# Shaping a minibinder for holo-[acyl-carrier protein] synthase

Target, the Actinomycetes synthase: MIDTLFGGVAGGRPVLFGVDIVDISRVTRAIAYSGPAYLRHVTTPQEHGLHPDEELAAAASVAVKECFIKAVGGRPPGFSWHDFRALGDVDHAAREWAGPLLAGAAPEVEKTTGIPLGNTMAYSVHGASHAAALTRLAPGRPAADVVGEARWGWAGDRVVALAILTATTDEEQRWP

Starting binder, 70 residues: MTRRELEEEIVEIFARVYRDYLEEKTGLKASSFEVKRSPFTIIVEITFDDEDGSTSFPIYATVDEDDDLF

Structure prediction before any mutation:
């Protein structure tokens, strides 16, 4: 009875959460030093579209992926930055659940940091990072999908990003 | 305020939002809201009680603040 109320209806399982703050100028210097190789290392082509300014897009991608890395407990053996991939303009059940939670946090985060968090993106999780996420999210379900929602913004030389990871199956109902 | 302190404050902001969401969805009040800190991890446990027992909703956050790319 209690498990149905809390576990099934509320989606009341462990929540993986990450937060990160990135200095844009550090990313700018990395691009200047390493050129396109840096961008290929830390981003996918889809992630170049996070912002029309290439350096802001790269900084946002780094900040979001650092959130996911923190959320899964660090960099597991076999880790790749490409374990986390932006999904673009997709409707996704995880966004409908996670988006309102991140939106609810954004005003107080803005008061604390001075940074409005107006940008969002859904992410898929793969490889070693997928396995790491499931050890906390769904230890009995190693084949479950793991998806993420991120929210971020910038002001001055800083990006602030928040991210949630969730596990879902084809059979799960939308939680809210 | 240090970077870590700011990140910890943001974790607690999110945890309060998640607690409020769970209270709204269940119609219950959380019986506890516990923050457990270690050198590299913050765990926030949000607990609800009913007649049959107790259920906790953990939020796992933050590892060390090393954000160097190389």

The site centres on a largely nonpolar target strand running through V15, F17, V19 and I21, flanked by a helical surface from W97 to T113. The binder lays its first helix across both and pairs its third strand with the backbone of target V15 and F17. Target I2 and F6 offer a further nonpolar patch.

All structures and binding outcomes here come from computation, and none is measured. Mutations always refer to the binder and come in groups, so individual effects can only be inferred.

## Mutant 1

P39G, D64S and L69I, all in loops, are predicted to boost binding. Binder S64 hydrogen-bonds to target K70, which the aspartate only grazed, and binder I69 settles against target V22. Either contact could help, while position 39 stays clear of the target. All three mutations are carried forward in the best design so far.

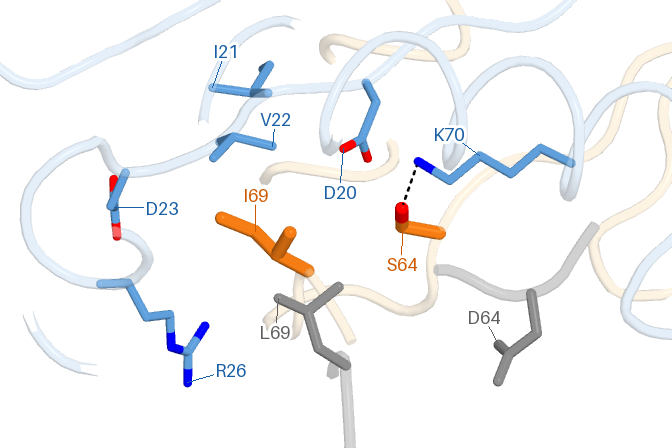
L69I and D64S near target V22 and K70, with old side chains gray (overlaid on the new pose), new ones orange and the target blue. The close-ups each come from a single predicted structure, whose polar contacts are dashed; the text counts only contacts that most of the models share.

## Mutant 2

R3S, F48A and F70L leave the modelled interaction about as strong. Serine gives up the helix's hydrogen bond to the backbone of target I21, suggesting that this bond is dispensable. Binder positions 48 and 70 are marginal before and after. The mutations are not kept.

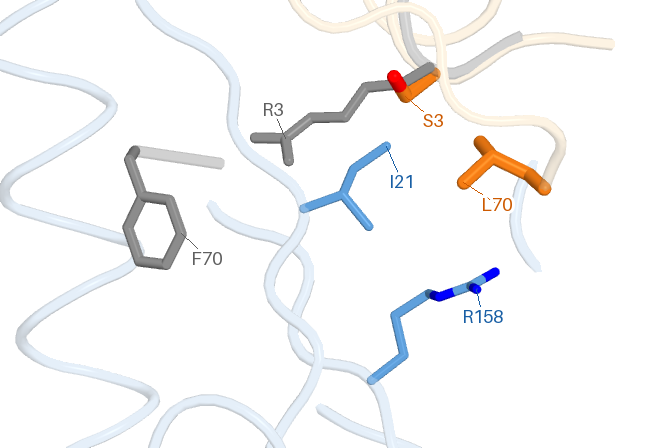
F70L and R3S near target I21 and R158.

## Mutant 3

With I13A, D50N and T55V, the design ranks about level and is set aside. On the helix, alanine loses target A105 and V109. On the third strand, valine trades a hydrogen bond to target D3 for nonpolar contact with target F6, so losses and gains may cancel.

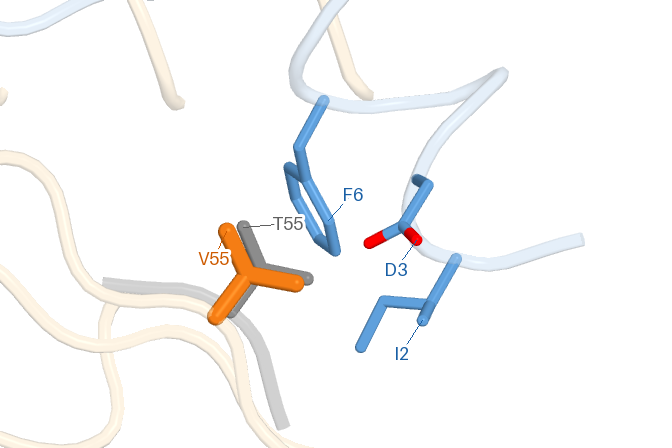
T55V beside target I2, D3 and F6.

## Mutant 4

F14Q, L28Q and D49E make the modelled interaction far weaker. Binder F14 normally sits among target V15, F17, L101, L102 and I164. Glutamine keeps only F17 of these, and its hydrogen bond to the target A163 backbone is probably poor compensation in so greasy a pocket. Binder Q28 also leaves target I2.

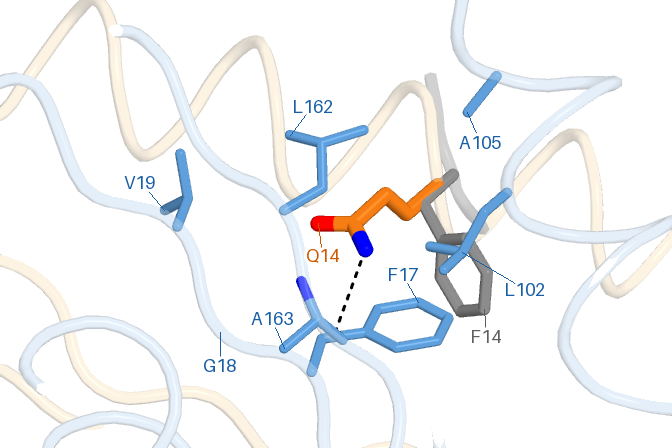
F14Q among target F17, L102, A105 and A163.

## Mutant 5

R3M, L22I and I69R bring no appreciable change in predicted binding and are dropped. Methionine rests on target I21 instead of hydrogen-bonding to it, binder I22 leaves target F6, and binder R69 leaves target V22. These outlying contacts appear to matter little.

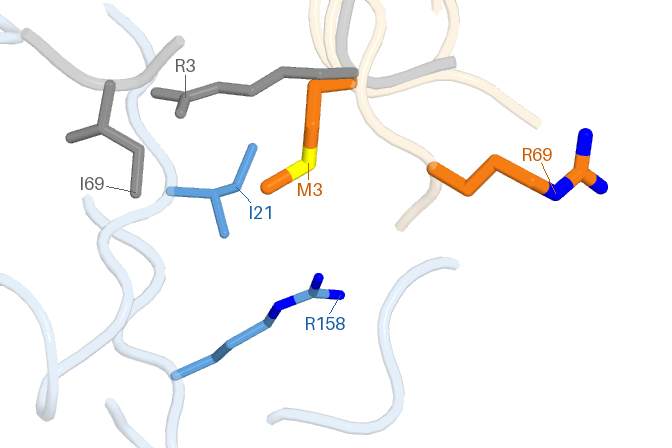
I69R and R3M near target I21 and R158.

## Mutant 6

L6M, Y21V and L28F rank much like the best design so far, which stands. Binder M6 and F28 keep their predecessors' nonpolar partners. Valine cannot hydrogen-bond to target W97 but still lies against it and L101, so nonpolar cover may suffice at this end of the helix.

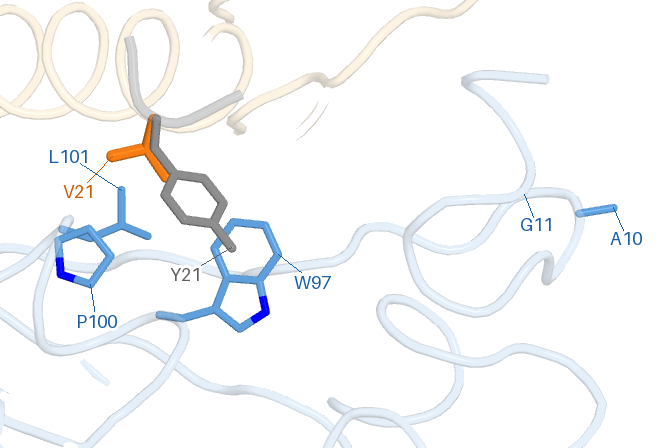
Y21V against target W97, P100 and L101.

## Mutant 7

Predicted binding holds steady with I13L, P58R and I69L, and none is retained. Binder L13 covers target A105, E108 and V109 as isoleucine did. Binder R58 preserves the strand's hydrogen bonding to target V15, which uses the backbone and need not depend on proline.

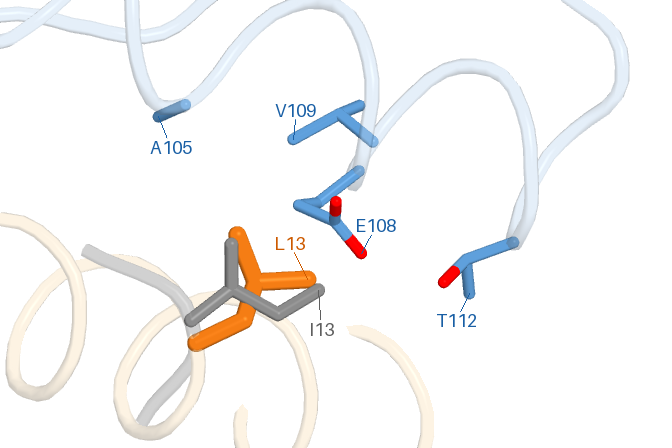
I13L against target A105, E108 and V109.

## Mutant 8

E7I, Y60L and F70Y make little difference to the ranking and are not adopted. Isoleucine forfeits a salt bridge to target K70, but also removes a negative charge near target D20 and adds contact with target I21, plausibly an even trade. Binder L60 maintains the strand pairing and still meets target L16 and R136.

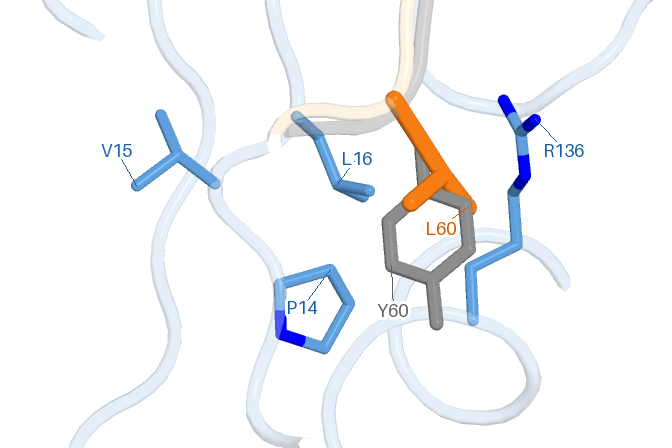
Y60L beside target P14, V15, L16 and R136.

## Mutant 9

D50E, A61E and D68T leave the design much less likely to bind, by the model. Binder A61, on the paired strand, rests on target F17, whereas glutamate lies against target G18 and K70. Crowding a charge into this spot may be costly, though binder E50 also loses target I2.

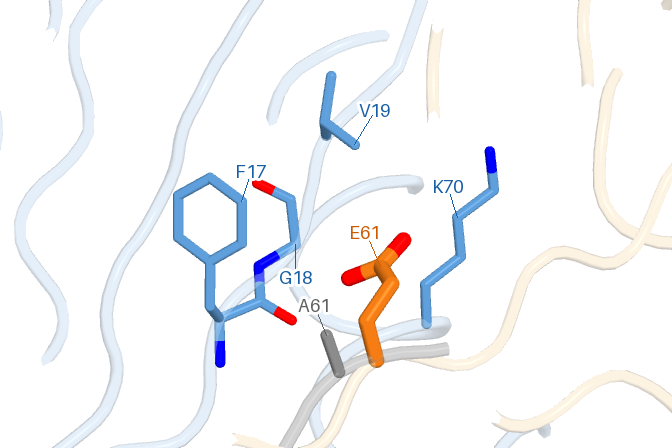
A61E among target F17, G18, V19 and K70.

## Mutant 10

T26D, I59S and F70L are predicted to diminish binding sharply. The binder shifts, with its D26 moving from target F6 to V9 and A10, and its loops losing hold of target I2. Binder S59 scarcely reaches target V15, which isoleucine covered. Since F70L was tolerated in mutant 2, the two polar replacements at nonpolar surfaces are likelier causes.

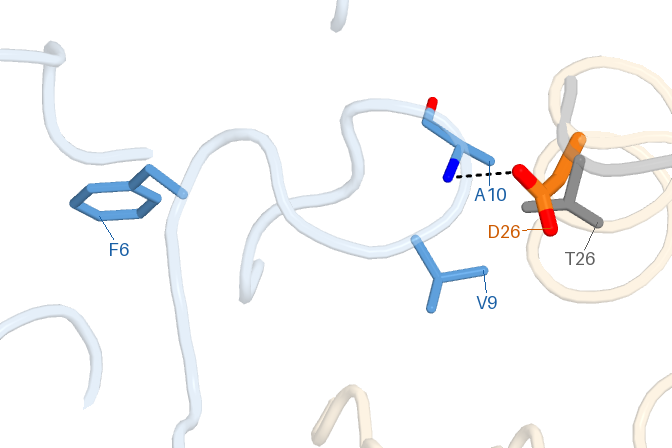
T26D near target F6, V9 and A10.

## Mutant 11

The modelled interaction gets weaker with E7L, K25Q and T62I. Leucine loses the salt bridge to target K70, although mutant 8 tolerated that loss. Isoleucine cannot make threonine's hydrogen bond to the target K70 backbone, and the pairing of binder P58 with target V15 also disappears. A loosened strand is a plausible explanation.

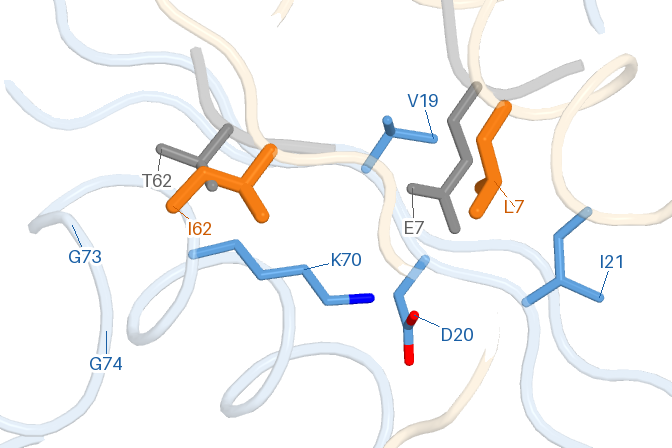
E7L and T62I near target V19, D20, I21, K70 and G73.

## Mutant 12

R3K, L28I and I69T rank about the same, so the best design so far is unchanged. Lysine gains a salt bridge to target D20 but approaches the like charge of target K70. Binder positions 28 and 69 lose their nonpolar contacts, with little net effect.

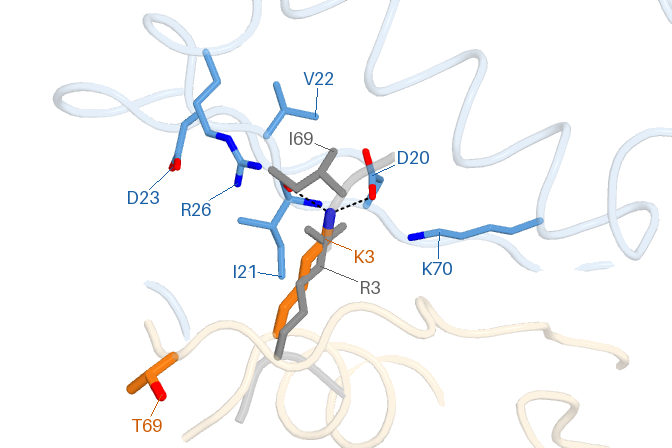
R3K and I69T near target D20, I21, V22 and K70.

## Mutant 13

Y18R, D52E and F57V rank lower. On the helix, arginine hydrogen-bonds to the backbone of target G11 and R13 but loses tyrosine's contact with target W97. On the strand, valine keeps target F6 but loses I2 and G12, while binder E52 lets go of target M1. Removing broad aromatic surfaces probably leaves the target less well covered.

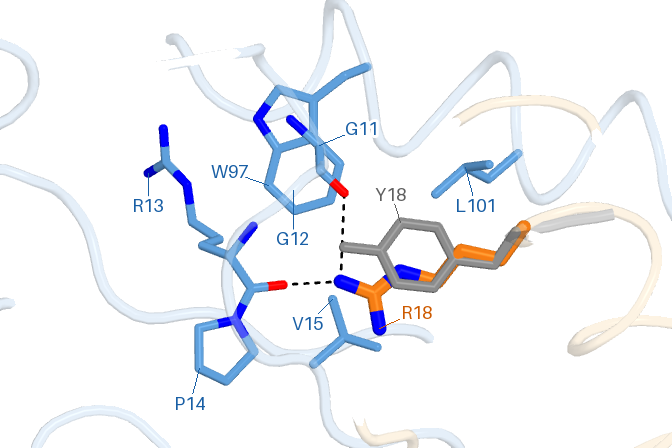
Y18R among target G11, R13, V15, W97 and L101.

## Mutant 14

L6V, E9N and R16M, all on the first helix, have no clear effect on predicted binding and are discarded. The shorter valine keeps target I21 but no longer reaches T113. Binder positions 9 and 16 had little or no contact to lose.

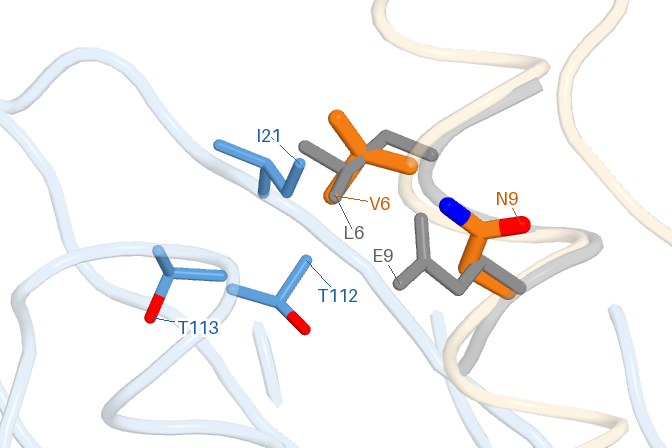
L6V and E9N near target I21, T112 and T113.

## Mutant 15

P58R, Y60T and T62I make binding less likely, by the model. Binder positions 58 and 60 lose their backbone pairing with target V15 and F17, and position 62 its hydrogen bond to target K70. P58R preserved pairing in mutant 7, which points toward the other two mutations or the combination.

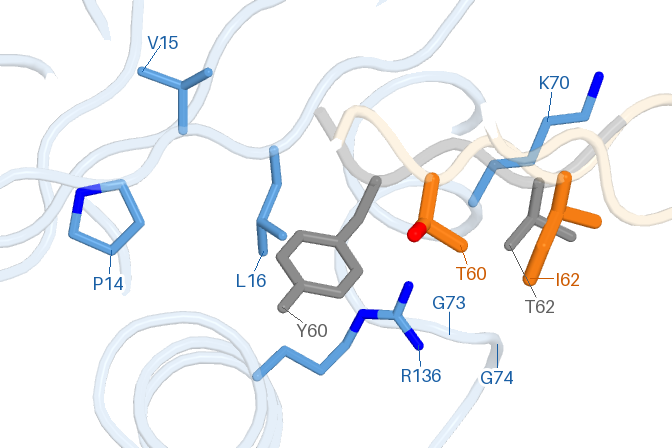
Y60T and T62I near target V15, L16, K70 and R136.

## Mutant 16

With Y21E, Y60W and A61K, the design ranks far lower. The binder shifts: its W60 touches target R136 without pairing to the strand, and its K61 loses target F17. Binder E21 also drops the hydrogen bond to target W97. Both long, charged residues tried at position 61 accompany large predicted losses, suggesting that alanine fits better, though neither is tested alone.

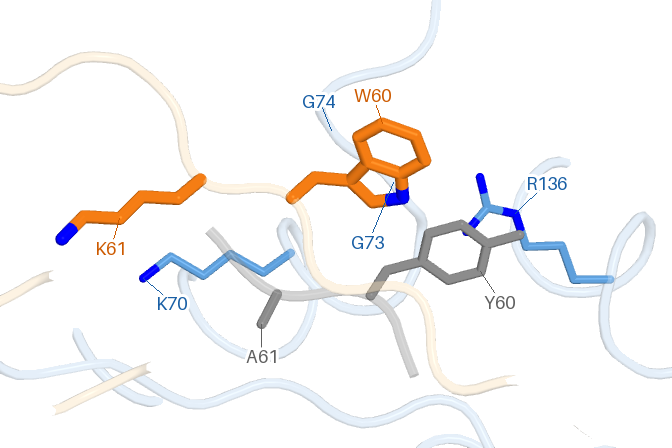
Y60W and A61K near target K70, G73 and R136.

## Mutant 17

E9L, F14L and Y21H are predicted to diminish binding. Binder L14 reaches target F17, A105 and L162 but loses V15, L101, L102 and I164. Binder H21 still lies on target W97 and L101, and position 9 remains marginal. Read alongside mutant 4, this suggests that the pocket needs aromatic bulk as well as nonpolar character.

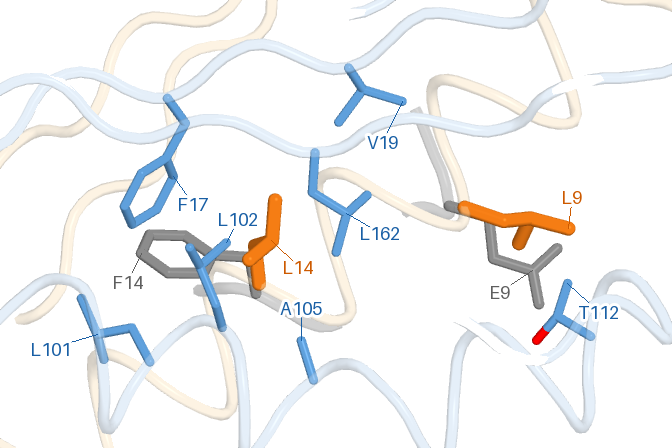
F14L and E9L near target F17, L101, A105, T112 and L162.

## Mutant 18

L6F, V11I and D49I make the modelled interaction stronger. The new phenylalanine keeps target I21 and T113 and extends to V19 and T112. Binder I11 stays on target F17, and binder I49 makes no lasting contact. Broader coverage by the ring is a plausible cause, since methionine and valine there added no partners. All three mutations are kept.

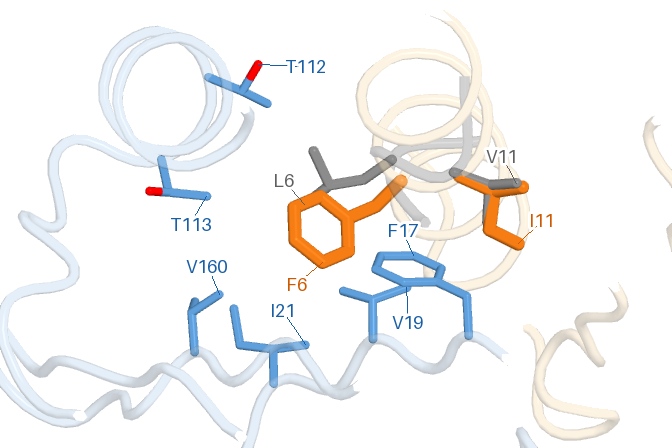
L6F and V11I against target F17, V19, I21, T112 and T113.

## What the target wants

Mutant 18 is the best design overall, combining L6F, V11I, P39G, D49I, D64S and L69I. It ranks far above the start, with a confidently predicted interface.

Final binder: MTRREFEEEIIEIFARVYRDYLEEKTGLKASSFEVKRSGFTIIVEITFIDEDGSTSFPIYATVSEDDDIF

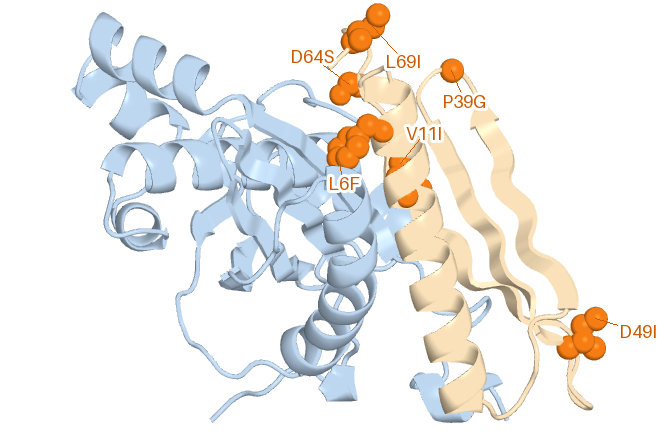
The final complex, with the target pale blue, the binder pale orange and side chains that differ from the start as orange spheres.

The predictions favor a continuous nonpolar face on the binder's first helix. Phenylalanine at 6 spans target V19, I21, T112 and T113, isoleucines at 10 and 11 cover target F17, and phenylalanine at 14 fills the pocket between target V15, L101 and I164. Tyrosine suits position 18, beside target W97, while position 21 accepts tyrosine or valine.

They also favor a third strand that stays paired with target V15 and F17. This goes with an aromatic at binder position 57, a nonpolar residue at 59, tyrosine or leucine at 60, and alanine at 61. Threonine at 62 offers a hydrogen bond to target K70, as does serine at 64 in the following loop.

Binder positions 3, 13, 69 and 70 appear permissive. The changes to avoid, by the model, are smaller or polar residues at 14, long charged ones at 61, loss of the hydroxyl at 62, and polar replacements that uncover target I2, F6 or V15.